The target was a DUF424 domain-containing protein.

Target sequence: MPIRMKVYHRGKETLVAAADADLIGKTFREGKLKIEVGKFYEGDVVTEEAFLDHLKLATIGNFVGKETIDAAKRGGYASDDGVLWIGGVPHAQYVLMIG

Starting nanobody, numbered sequentially along the chain: QVQLVETGGGLVQPGGSLRLSCTASGFDVEYNYMRWVRQAPGKGLEWLSGISALSGSTTYADSVKGRFTISRDNAKNTLYLQMNSLQPDDTAVYFCAALPLLLPDGPLDPDNFAYWGQGTQVTVSS

Here is the predicted structure of the unmutated complex.
Amino acid sequence: MPIRMKVYHRGKETLVAAADADLIGKTFREGKLKIEVGKFYEGDVVTEEAFLDHLKLATIGNFVGKETIDAAKRGGYASDDGVLWIGGVPHAQYVLMIG
Amino acid sequence: QVQLVETGGGLVQPGGSLRLSCTASGFDVEYNYMRWVRQAPGKGLEWLSGISALSGSTTYADSVKGRFTISRDNAKNTLYLQMNSLQPDDTAVYFCAALPLLLPDGPLDPDNFAYWGQGTQVTVSS
């Protein structure tokens, strides 16, 4: 499954938004929780290597989908206890404290 | 709409303690990454602490580790920062912030990564 990745810069923050390609354009809901996998995630198709290389420079990661999160876990940017499931779709965040 | 309101700031003597509160509306603190950030006079933003969505795992900047404690009360939808052993260098405006990840309504805005409160002033002085 290809990973779609978009990078945002604002001030000191670098955010990597990434999602499984087949989730782009979809919305998942469970109770009052909702994930819209829209333009925020709709970026370039990247390899896992390129994805993890960008995460080395990121202060924030925002990941949706099993393949994207598994890749983030392999790189040390996500863990099972940080995964939230909404409508059968996993979401995880990564935050770097820059001191 | 999303709103964050900080309270609990004030004037305190060196060595004293304060507890800051941040009440959220428009989203649940439990399901979003929450953090505390401060800005001292004439300085840039300094990240202090964060608490992860769901699990509530906490992280701290070295400058405050051991003195500050982040926590949350999901039933009150409120984030806290307990600050102990305060020193003059801790004087700043303190902000809480949330990442715009699991909002009930509206699209994510790439120009607004985080929602910020207006801040609460903490002054540590004799």

All structures and binding changes described here were computed, not measured.

## Round 1: positions 33, 102 and 111

It seemed from the predictions that Y33->H, L102->M and D111->W left the binder's affinity lower. Neither this variant nor the starting design, the first baseline, could be placed reliably on the target, so contacts offered no explanation.

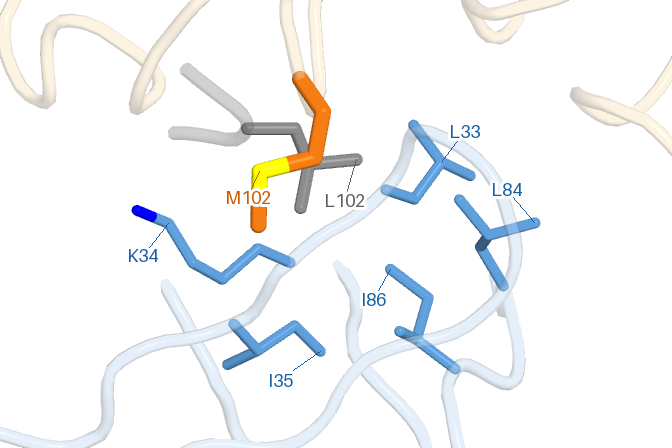
L102->M near target L33, K34, I35, L84 and I86, with the old side chain gray, the new one orange and target residues blue. These views use one predicted model apiece and draw its polar contacts as dashes; the description keeps to bonds found in a majority of the models.

## Round 2: positions 35 and 111

In silico, R35->L with D111->Y lowered affinity. Two charged loop residues gave way to uncharged ones, but the binding mode remained uncertain, and the changes were dropped.

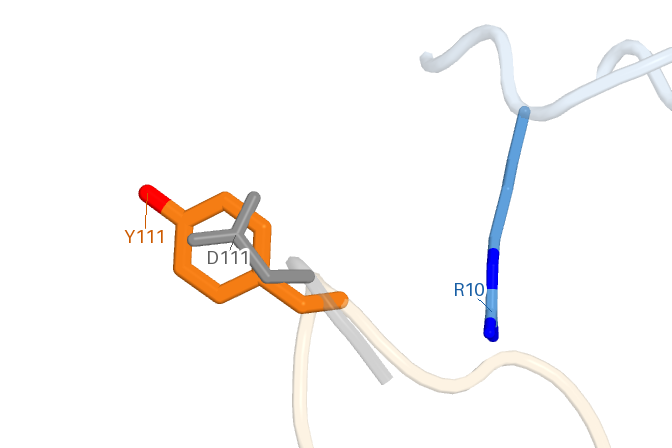
D111->Y beside target R10.

## Round 3: positions 35, 57 and 108

Taken as a whole, the R35->L, S57->D and L108->M variant was expected to bind less tightly than the baseline, which stood. It shared R35->L with round 2, hinting that the arginine was useful, though no dependable structure showed why.

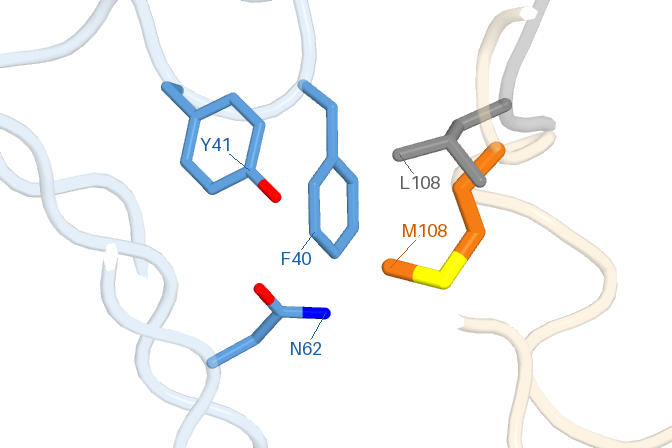
L108->M with target F40, Y41 and N62.

## Round 4: two CDR3 prolines

Introducing P100->F and P104->V raised predicted affinity, and both were kept. The binder now adopted a credible pose, yet F100 only grazed target N62, and V104 target K34. Such light contacts hardly explained the gain; removing two prolines may have let CDR3 take a more suitable shape.

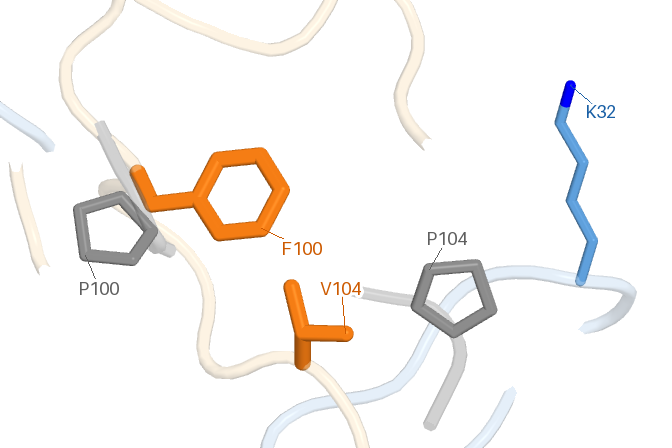
P100->F and P104->V with target K32.

## Round 5: along CDR3

At first pass, L102->V, D111->G and A114->F seemed to help modelled binding, and they entered the baseline. L102 had rested against target I35, L84, I86 and H91, whereas V102 met target Y41. G111 traded a salt bridge to target R10 for a backbone hydrogen bond, and F114 reached target I60, where alanine had made no lasting contact.

The loop appeared to resettle: binder L103 gained a main-chain hydrogen bond with target K34, and binder F113 met target Y8. No single change could be credited.

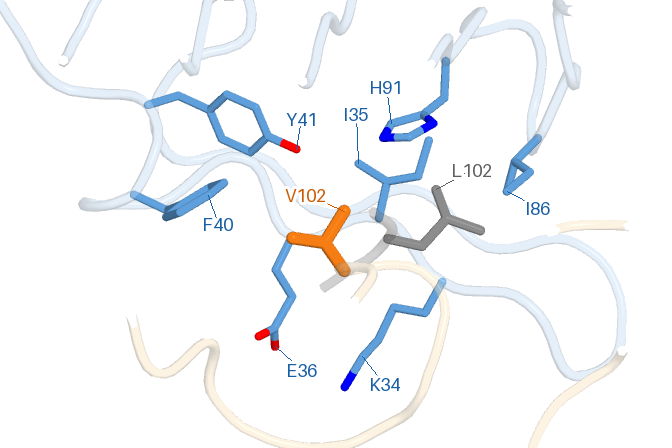
L102->V among target I35, Y41, I86 and H91.

## Round 6: positions 59 and 112

T59->W and N112->Q appeared to leave computed affinity lower and were discarded. Tryptophan lay against target M97 as threonine had, and Q112 added only a faint contact with target R10. The contacts did not account for the loss.

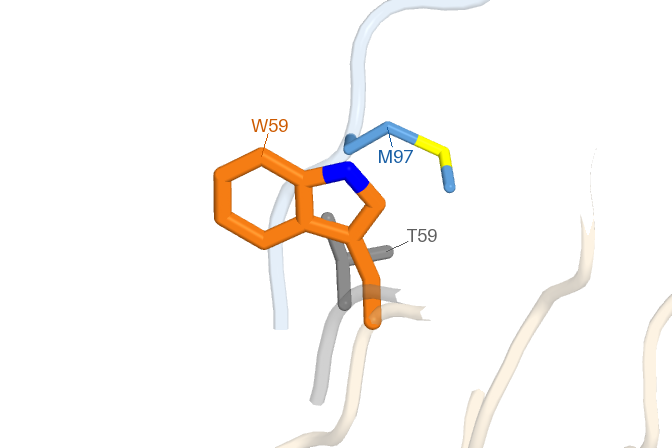
T59->W beside target M97.

## Round 7: positions 33, 53 and 101

In silico, Y33->W, A53->Y and L101->S lowered affinity sharply, so the baseline stood. Y33 had touched target V95 and made a backbone hydrogen bond to target Q93, which binder L101 and, lightly, A53 also contacted. The variant had no reliable pose, perhaps because added bulk and a lost leucine spoiled the fit around Q93.

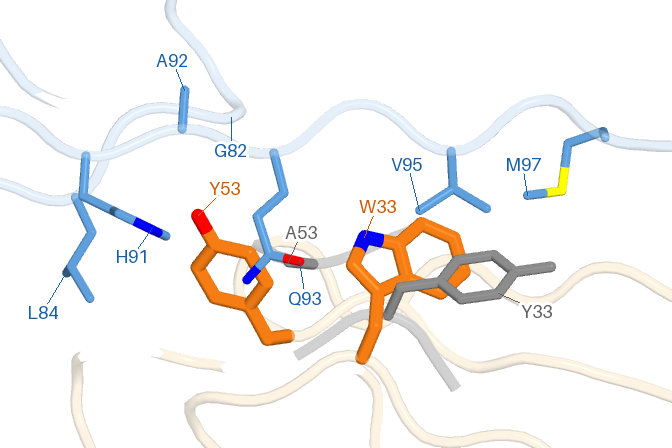
Y33->W and A53->Y near target Q93, V95 and M97.

## Round 8: positions 28, 31 and 103

The D28->P, Y31->R and L103->S variant was predicted to bind far less tightly than the baseline and was set aside. P28 exchanged a salt bridge with target K32 for contact with target L33, while R31 kept target L84 but lost L33. S103 preserved the main-chain bond to target K34 but gave up leucine's packing against target I35, L84 and I86. That bond was apparently not enough without the side-chain contacts.

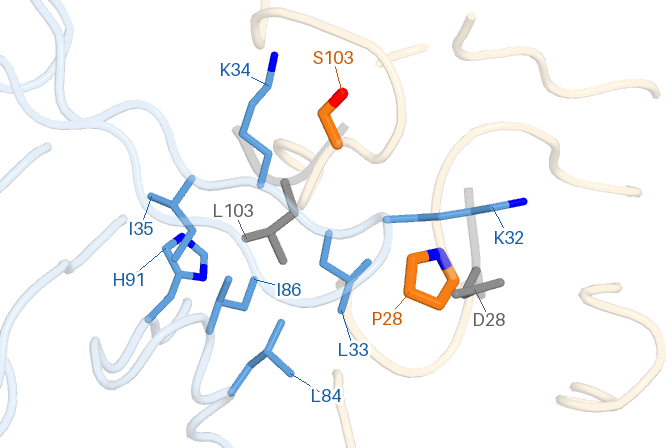
L103->S and D28->P with target K32, K34, I35, L84 and I86.

## Round 9: positions 28 and 108

Introducing D28->L and L108->V lowered predicted affinity, and neither was retained. Valine still met target F40, but L28 offered nothing in place of the salt bridge to target K32. Binder L103 also lost its main-chain bond to target K34; either loss could have contributed.

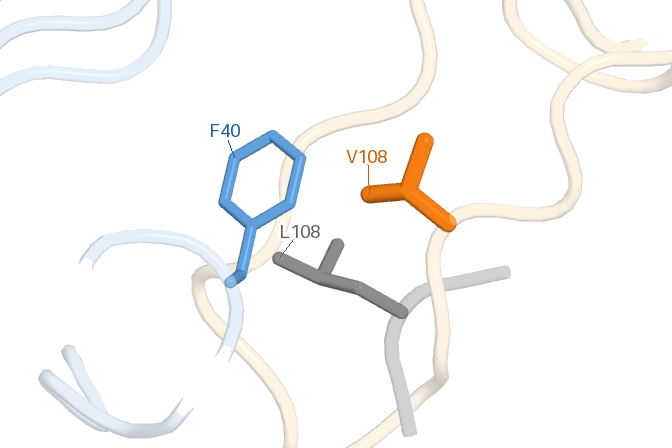
L108->V beside target F40.

## Round 10: two glutamates

In the calculations, V102->E and L103->E seemed to hurt binding badly, and the baseline stayed. The original pair had covered target Y41, I35, L84 and I86. The glutamates merely brushed target K34, I35 and E36, and the main-chain bond to K34 disappeared. Burying carboxylates against a nonpolar surface is costly, which probably explained their retreat.

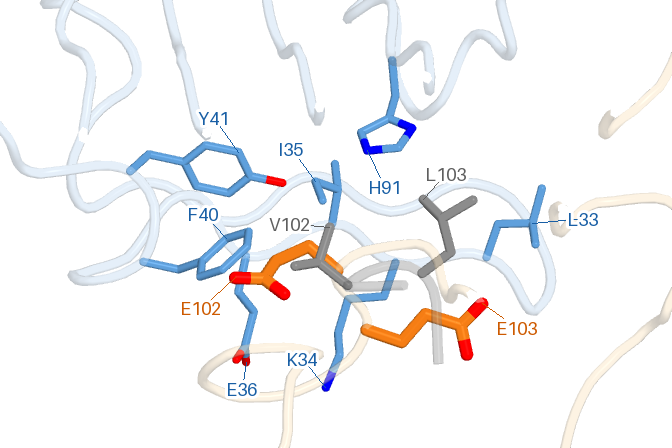
V102->E and L103->E near target K34, I35, E36 and Y41.

## Round 11: positions 31, 54 and 103

It seemed that Y31->S, L54->E and L103->I left predicted affinity much lower, and none was kept. All three original residues had converged on target L84, with Y31 also touching target L33, and L54 target G82 and V83. The variant could not be placed with confidence, plausibly because it covered this patch poorly.

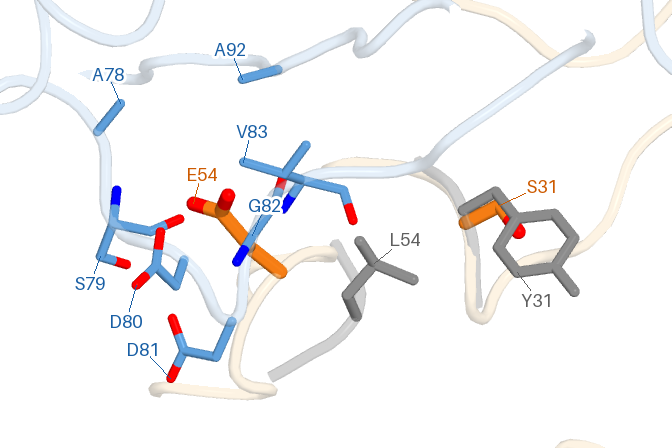
L54->E and Y31->S, with the variant laid onto the earlier design's pose, near target D81, G82 and V83.

## Round 12: positions 31, 99 and 102

In silico, Y31->N, L99->F and V102->L greatly reduced affinity and were dropped. Y31 had lain against target L33 and L84, L99 against target I60 and Q93, and V102 against target Y41. No trustworthy pose remained. This third steep decline involving Y31 suggested that its ring mattered, although other changes always accompanied its removal.

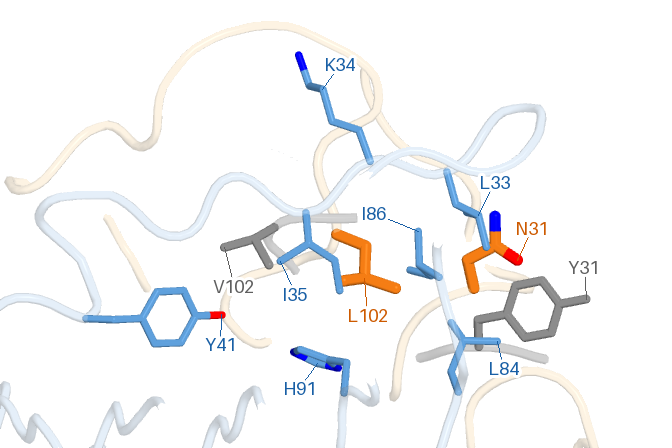
V102->L and Y31->N with target L33, Y41 and L84.

## Round 13: two leucines

The L54->D and L103->I variant was expected to bind much less tightly than the baseline, which was retained. D54 lost target G82 and V83 and scarcely reached L84. I103 only skimmed target L33 and K34, without leucine's packing or main-chain bond. Charge at 54, branching near the backbone at 103, or both may have disturbed the fit.

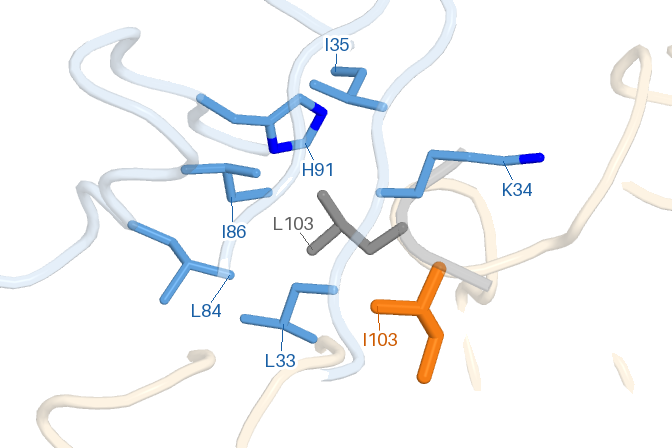
L103->I among target L33, K34, I35, L84 and I86.

## Round 14: positions 32 and 57

Introducing N32->S and S57->R raised predicted affinity and gave a new baseline. S57 had only grazed target M97, whereas the long, positive arginine formed a salt bridge with target D81. Binder residue 32 stayed in light contact with target Q93, to which binder Y31 gained a backbone hydrogen bond. Either new interaction could have helped.

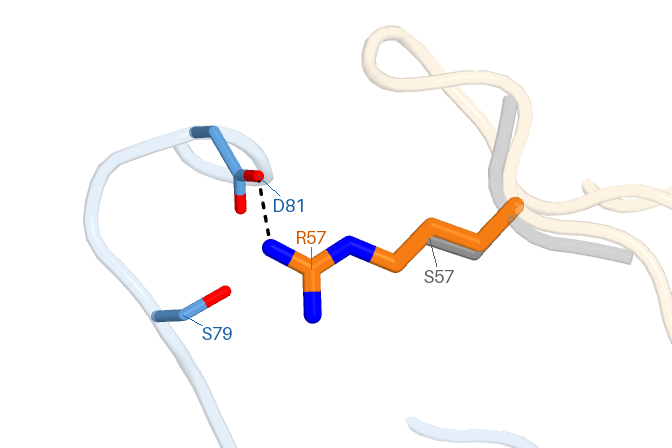
S57->R with target S79 and D81.

## Round 15: positions 28, 32 and 107

At first pass, D28->L, S32->N and P107->G seemed to hurt computed binding, and they were not adopted. The salt bridge to target K32 vanished again, while G107 made only a glancing contact with target E36. Binder Y31 lost its bond to target Q93 as asparagine returned, suggesting that S32 had supported it indirectly.

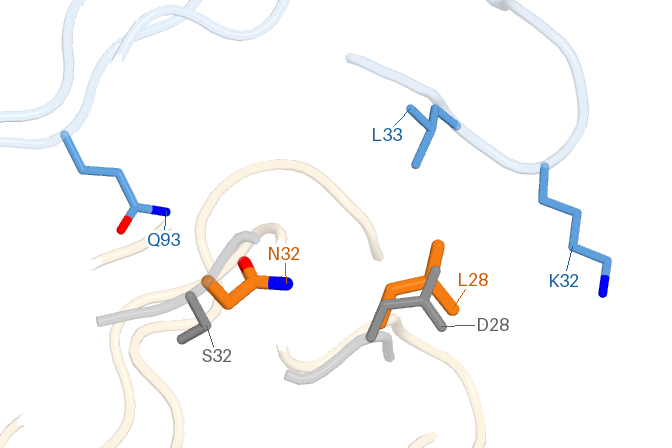
D28->L and S32->N near target K32, L33 and Q93.

## Round 16: positions 103, 108 and 110

L103->F, L108->P and P110->E appeared to leave predicted affinity much higher, and all were carried forward. In the preceding baseline, L103 had touched target I35, I86 and H91. F103 spanned target L33, L84, I86 and H91 and made the main-chain bond with K34, so its broad ring plausibly suited this patch.

P108 kept contact with target F40, joined by binder P107 and F100, the latter also reaching target L15. E110 surrendered proline's packing against target Y8 and F40, and binder D28 lost its salt bridge, among other losses. The gain belonged to the three changes jointly.

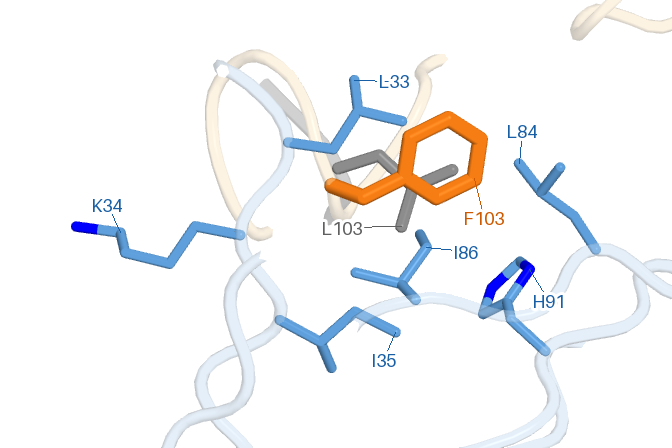
L103->F among target L33, K34, L84, I86 and H91.

## Round 17: positions 59 and 111

In silico, T59->Y and G111->W left affinity about where it was, and the baseline was unchanged. Y59 still lay against target M97 but lost threonine's hydrogen bond to its backbone. W111 settled on target Y8 and F40, where glycine had only brushed target R10. Gain and loss may have cancelled.

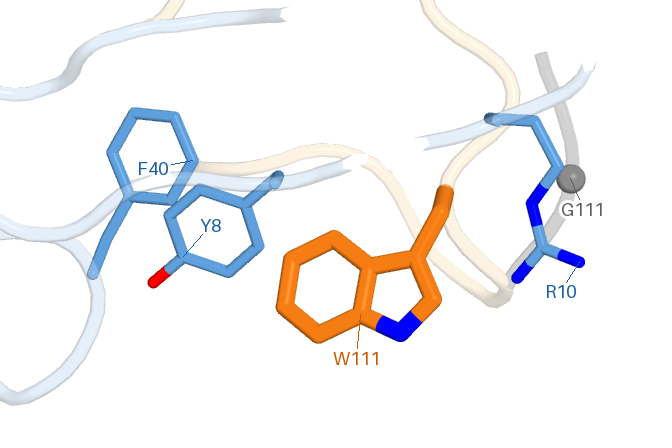
G111->W, with the old binder laid onto the new pose, near target Y8, R10 and F40.

## Round 18: two phenylalanines

The F100->V and F103->L variant was predicted to bind far less tightly than the baseline and was rejected. V100 no longer reached target L15 or F40, while L103 kept only a trace of contact with target K34. Since leucine had packed well there earlier, the smaller residue at 100 or the altered loop around it probably shared responsibility.

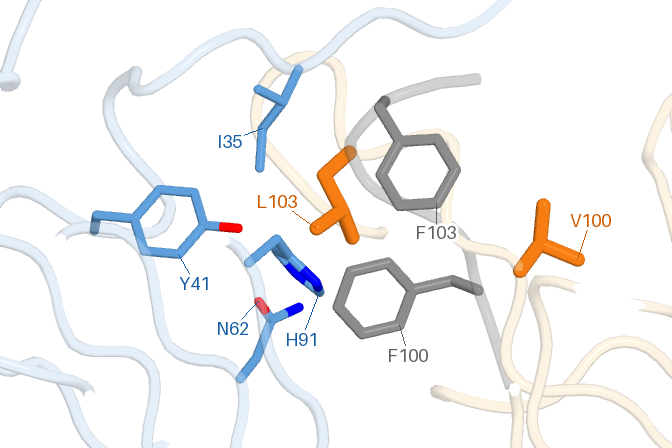
F103->L and F100->V, with the old binder laid onto the new pose, near target I35, Y41, N62 and H91.

## What the predictions favored

The best design emerged in round 16 and was predicted to bind far better than the start. It carried N32->S, S57->R, P100->F, L102->V, L103->F, P104->V, L108->P, P110->E, D111->G and A114->F.

Its sequence: QVQLVETGGGLVQPGGSLRLSCTASGFDVEYSYMRWVRQAPGKGLEWLSGISALSGRTTYADSVKGRFTISRDNAKNTLYLQMNSLQPDDTAVYFCAALFLVFVDGPPDEGNFFYWGQGTQVTVSS

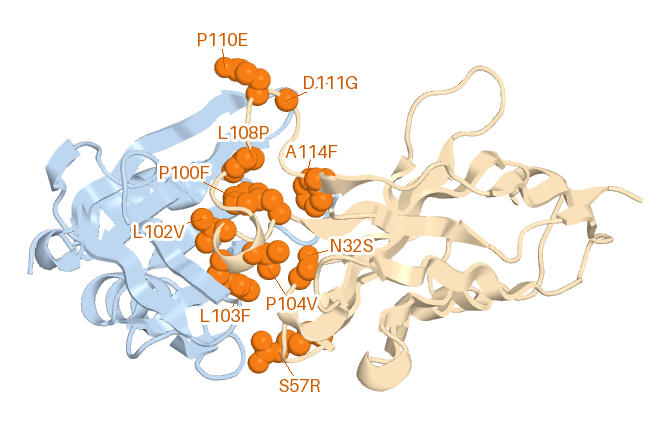
The whole final complex, with the target pale blue, the binder pale orange and side chains that differ from the start as orange spheres.

Because changes always came in groups, preferences at single positions remained inferences. The predictions favored broad nonpolar coverage: phenylalanine at binder 103 over target L33, L84, I86 and H91, with its backbone bonded to K34, and another at 100 against target L15 and F40. Binder Y31 and L54 supplied aromatic and aliphatic cover for target G82 to L84, while binder L99 and F113 met target I60, and binder Y33 met target V95 and M97.

Polar groups were favored where they had partners: binder R57 with target D81, R35 with target E13, and T59 with the backbone of target M97. The predictions disfavored variants with acidic residues at binder 54, 102 or 103, serine or isoleucine at 103, or no aromatic ring at 31 or 100.